A glutamate on a strand of tRNA(adenine(34)) deaminase, an RNA-editing enzyme, offered an acidic side chain amid largely hydrophobic neighbours at the site examined here. The binder was a 124-residue nanobody. All structures and outcomes below were computed, and none came from an assay.

Target sequence: MDHETYMRRCLELAREAGDRGDSPVGSLIVVAGRVVAEASEELPTGGAVTGHAEILAVQRAVDTLGGPDLSGGTLYTTAEPCFMCSYVIRQARIASVVYGRSTPLIGGITSSHPILIAADLDPWRPAPEVIGGVLEEECLALRKRSSGGR

Starting nanobody: QVQLQESGGGLVQAGGSLRLSCAASGRTFSTYAMGWFRQAPGKEREFVAAITRRSGFTYDADSVKGRFAISRDNAKNTVYLQMNSLKPEDTAVYYCAAFRIIRYKGTGEEADYWGQGTQVTVSS

Residues were numbered sequentially along each chain, without an antibody numbering scheme. In the starting model, the nanobody's CDR2 met that glutamate, Glu129, while CDR3 hydrogen-bonded to the backbone of the target's Gly132 and formed salt bridges with its Glu4 and Glu136. Each variant was compared with the parent, meaning the best design up to that point.

## Variant 1: R103H

R103H, in CDR3, weakened the modelled interaction. The binder's Arg103 had formed a salt bridge with the target's Glu136, whereas the histidine variant could not be placed reliably. Histidine is shorter and mostly uncharged, so it probably could not sustain that pairing.

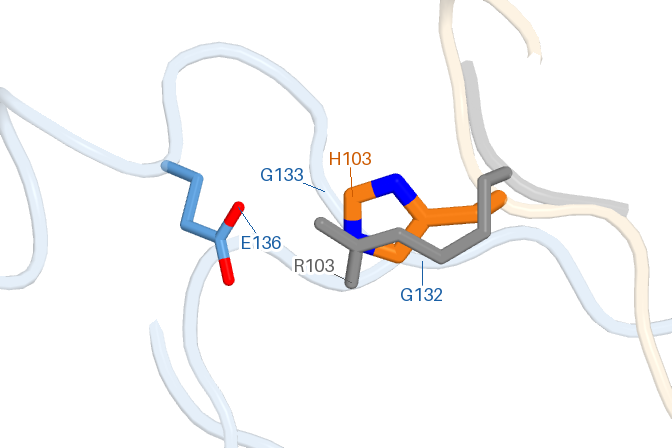
R103H near the target's Gly132, Gly133 and Glu136, with the old side chain in gray, the new one in orange and target residues in blue. Each close-up shows one of several predicted models, with close polar atoms joined by dashes; the text follows the consensus of the predictions, so the two can differ.

## Variant 2: Y59G

Y59G, in CDR2, left predicted binding about the same, and the parent was retained. Tyr59 had hydrogen-bonded to the target's His3 and rested against its Ile131. Glycine made no consistent contact, but the binder's Phe57 now lay against the target's Glu129, perhaps offsetting the loss.

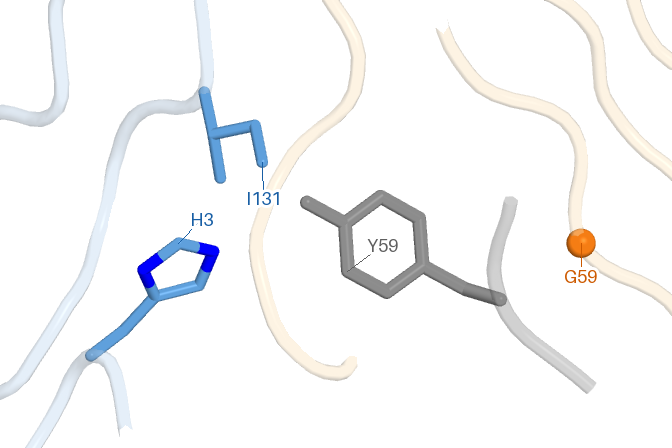
Y59G beside the target's His3 and Ile131.

## Variant 3: Y104T

Y104T, in CDR3, produced a large predicted loss. Tyr104 had touched the target's Glu4 and Val134, hydrogen-bonded to Glu4 and paired backbone to backbone with Gly132. With threonine, the position of the nanobody became uncertain, so the loss could not be traced to any one contact.

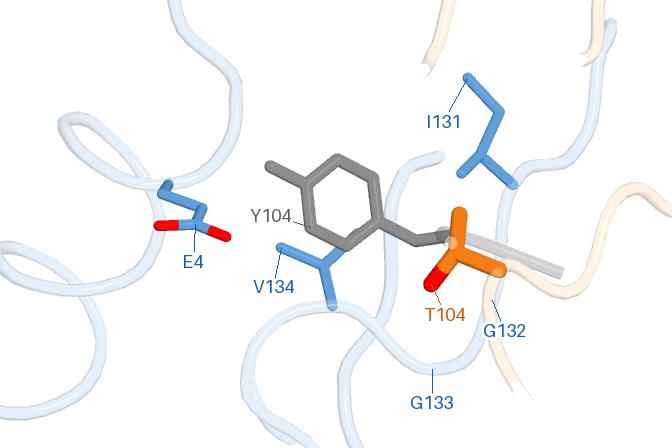
Y104T with the target's Glu4 and Ile131 through Val134.

## Variant 4: R100Y

With R100Y, also in CDR3, the modelled interface deteriorated. Arg100 had lain against the target's Ile117 and donated a hydrogen bond to the backbone of Ile109. The variant yielded no dependable binding geometry. A rigid ring may have fitted poorly where a flexible chain had been.

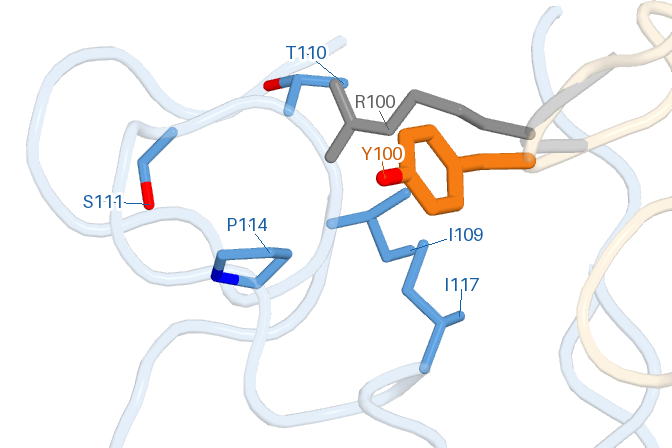
R100Y near the target's Ile109, Ser111, Pro114 and Ile117.

## Variant 5: R53P

R53P, in CDR2, strengthened the modelled interaction and was carried forward. Arg53 had contacted the target's Ile117 and hydrogen-bonded to the Pro128 backbone and, through its own backbone, to Glu129. Proline, which has no backbone NH, simply rested against Glu129.

Nearby, the binder's Ser55 gained backbone and side-chain hydrogen bonds to Glu129, and its Phe57 met the target's His3. Proline restricts backbone rotation and may have favoured a loop shape that suited the glutamate.

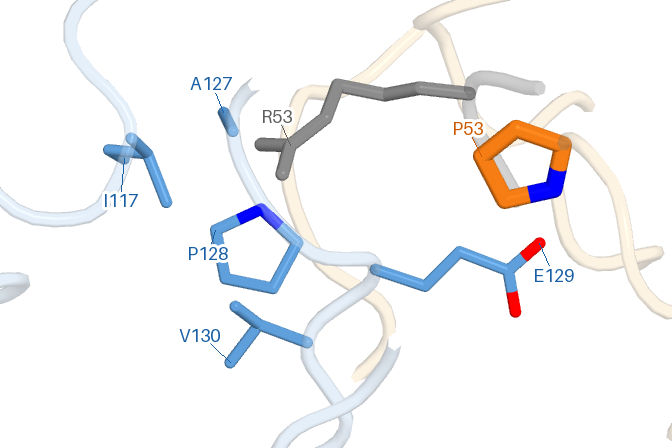
R53P beside the target's Ile117 and Ala127 through Val130.

## Variant 6: I102V

I102V, in CDR3, made no appreciable difference to predicted binding and was not adopted. Isoleucine and valine both formed backbone hydrogen bonds with the backbone of the target's Val130 and Gly132. Such strand-like pairing does not involve the side chain, which probably explained the tolerance.

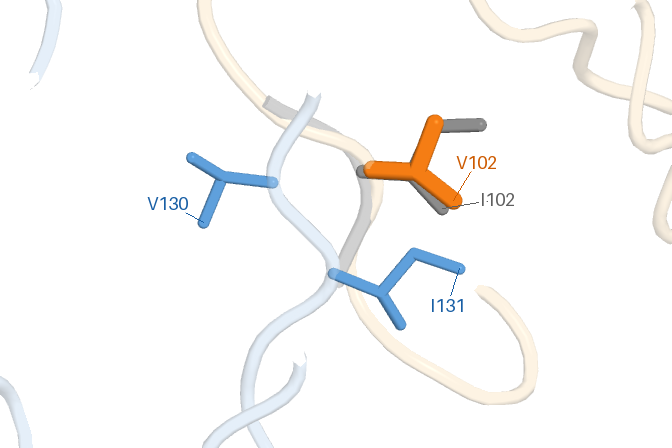
I102V alongside the target's Val130 and Ile131.

## Variant 7: Y104W

After Y104W, the modelled interaction was essentially unchanged, and the parent stood. Tryptophan preserved the tyrosine's contacts with the target's Glu4, Gly132 and Val134, and its larger ring also reached His3 and Ile131. The wider contact brought no evident benefit.

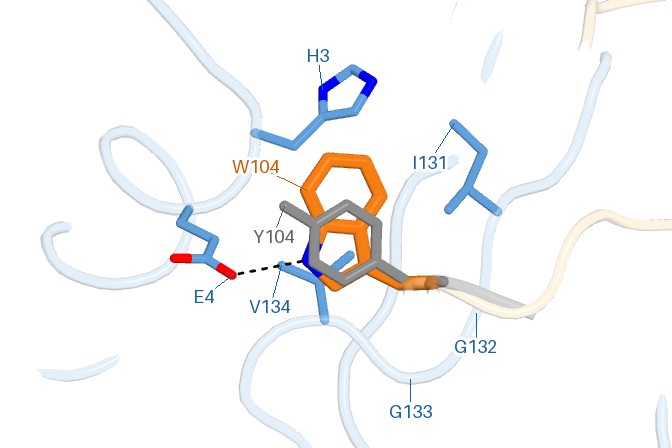
Y104W among the target's His3, Glu4, Ile131 and Val134.

## Variant 8: F57P

F57P, in CDR2, was expected to hurt binding. Phe57 had rested on the target's His3, whereas proline lay against Glu129. The binder's Pro53 lost its contact with Glu129, and its Ile102 lost the backbone bond to Val130.

Elsewhere, the binder's Arg54 gained a salt bridge with the target's Asp122, and its Arg100 bonded to the backbone of Ile109 and Ser111. The pattern suggested a shifted nanobody whose new polar contacts did not repay the lost ring packing and strand pairing.

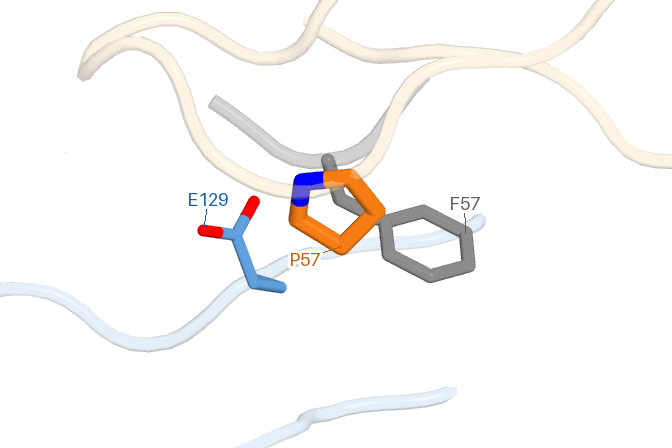
F57P near the target's Glu129, with the old binder laid onto the new pose.

## Variant 9: Y104S

Y104S brought neither a predicted gain nor a loss, and was set aside. Serine gave up the tyrosine's contacts with the target's Glu4 but kept the Gly132 backbone bond and still touched Val134. An aromatic ring was therefore dispensable in this parent. Threonine may have fared worse because of its branched shape, although it was tested before R53P and the comparison was not direct.

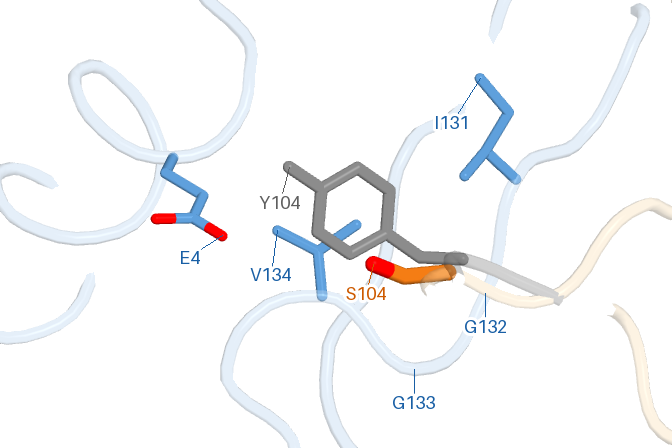
Y104S with the target's Glu4, Gly132 and Val134.

## Variant 10: R100M

R100M was neutral for predicted binding, so arginine stayed. In this parent, Arg100 had packed against the target's Ile117. Methionine only grazed Val130, and the binder's Ile102 lost its backbone bond to that residue. Together with R100Y, this suggested that a flexible chain mattered more here than charge, though the parents differed.

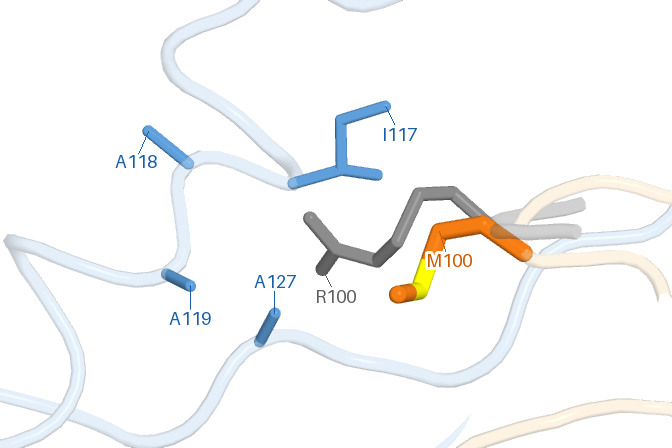
R100M near the target's Ile117, Ala118, Ala119 and Ala127.

## Variant 11: R54W

The modelled interface improved with R54W, in CDR2, and this variant became the parent. Arg54 had contributed only a backbone hydrogen bond to the target's Glu129. Tryptophan kept that bond and settled against the target's Gly72, Ala95, Ser96 and Glu129. Small residues leave room for a broad, flat ring, and covering them probably drove the gain. In CDR3, Arg103 acquired a hydrogen bond to the target's Tyr99, while Tyr104 lost its bond to Glu4.

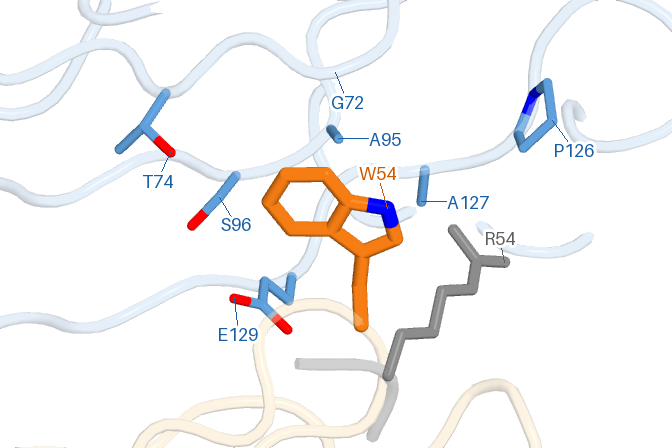
R54W with the target's Gly72, Ala95, Ser96 and Glu129.

## Variant 12: I102L

Predicted binding held level with I102L, which was not kept. Leucine made the same backbone bonds to the target's Val130 and Gly132 as isoleucine had. The binder's Tyr104 and Lys105 gained polar contacts with the target's Glu4, and its Ile101 touched Ile117. Against that, the binder's Thr52 and Arg100 lost hydrogen bonds to Glu129 and the Ile117 backbone, respectively, and its Phe57 left Ile131. These shifts apparently cancelled out.

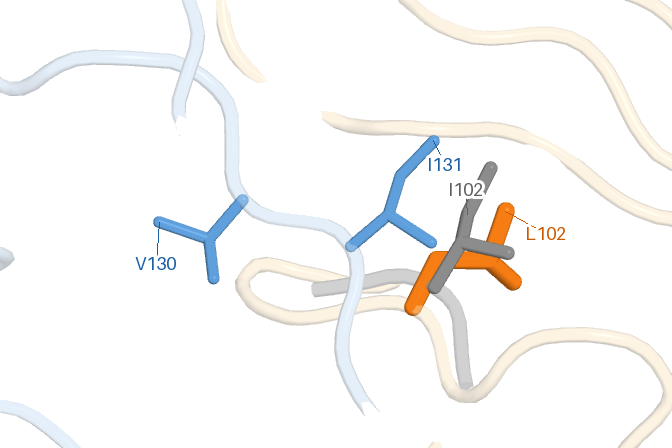
I102L alongside the target's Val130 and Ile131.

## Variant 13: I101V

I101V, in CDR3, gave a predicted gain and was carried forward. Ile101 had touched the target's Ile109 and Val130, while valine, one methyl group smaller, touched only Val130. The contacts did not explain the improvement, although a compact side chain may have seated more easily on this hydrophobic patch.

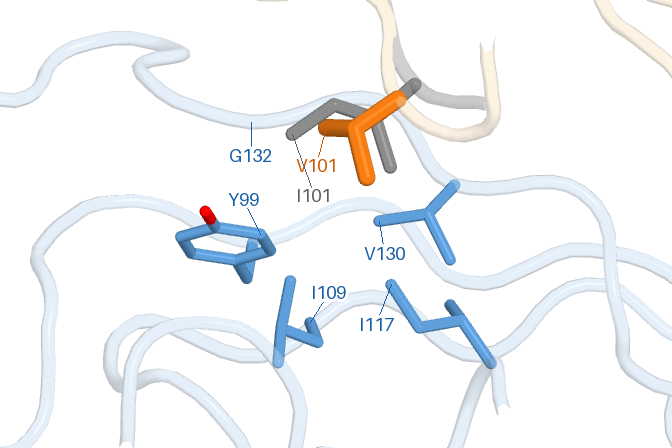
I101V among the target's Tyr99, Ile109, Ile117 and Val130.

## Variant 14: F57Y

F57Y made the modelled interaction much weaker. Both rings lay against the target's His3 and Ile131. In CDR3, Tyr104 regained its hydrogen bond to the target's Glu4, but Arg103 lost its bond to Tyr99 and Lys105 lost a salt bridge with Glu137. The added hydroxyl may have nudged the nanobody out of position, though the local contacts did not account for so large a loss.

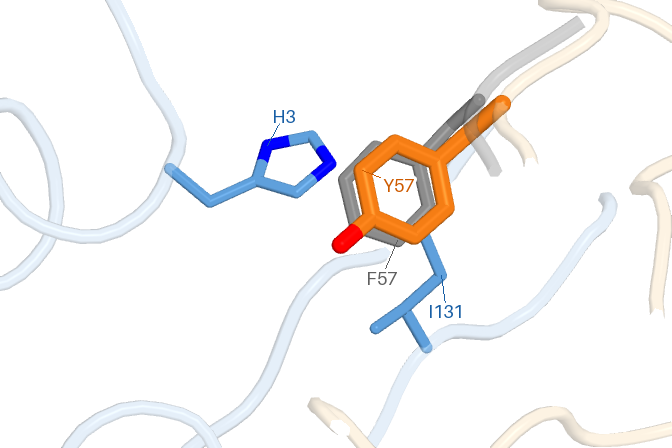
F57Y beside the target's His3 and Ile131.

## Variant 15: T52N

A large predicted loss followed T52N, in CDR2. Thr52 had hydrogen-bonded to the target's Glu129 and packed against both Glu129 and Ile131. The asparagine variant had no trustworthy placement. Threonine offers a hydroxyl and a methyl group close to the backbone, and a longer amide probably could not serve the acidic and hydrophobic neighbours at once.

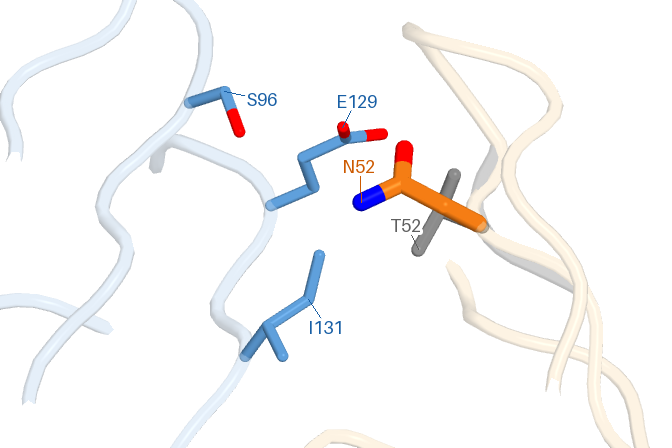
T52N near the target's Ser96, Glu129 and Ile131, with the variant laid onto the earlier design's pose.

## The final design

The best design, variant 13, carried R53P+R54W+I101V. Its interface was modelled with confidence, and its predicted binding was far stronger than that of the starting nanobody.

Final nanobody: QVQLQESGGGLVQAGGSLRLSCAASGRTFSTYAMGWFRQAPGKEREFVAAITPWSGFTYDADSVKGRFAISRDNAKNTVYLQMNSLKPEDTAVYYCAAFRVIRYKGTGEEADYWGQGTQVTVSS

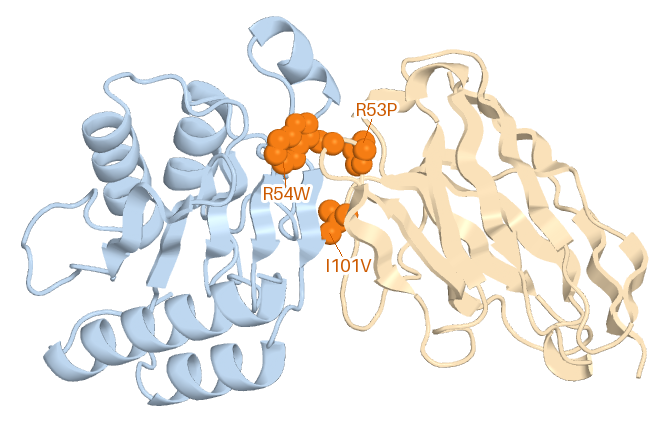
The final complex, with the target in pale blue, the binder in pale orange and side chains that differ from the start as orange spheres.

## What the predictions favoured

The predictions favoured a binder that gripped the target strand from Glu129 to Gly132 with both loops. In CDR2, the small hydroxyl side chains of Thr52 and Ser55 bonded to Glu129, with a rigid proline at position 53. A large aromatic at 54 covered the target's Gly72, Ala95 and Ser96, and an unsubstituted phenyl ring at 57 suited its His3 and Ile131.

In CDR3, the models preferred a compact hydrophobic residue at 101 against the target's Val130, and a long, positively charged one at 103 for its Glu136. Lys105 paired with the target's Glu137 but was never varied. Positions 102 and 104 supplied backbone pairing and accepted several side chains, while 100 tolerated either flexible chain tried.

The changes to avoid, by these predictions, were asparagine at 52, proline or tyrosine at 57 and, at least in the starting design, tyrosine at 100, histidine at 103 and threonine at 104. Additional contacts alone were no sure sign of stronger predicted binding.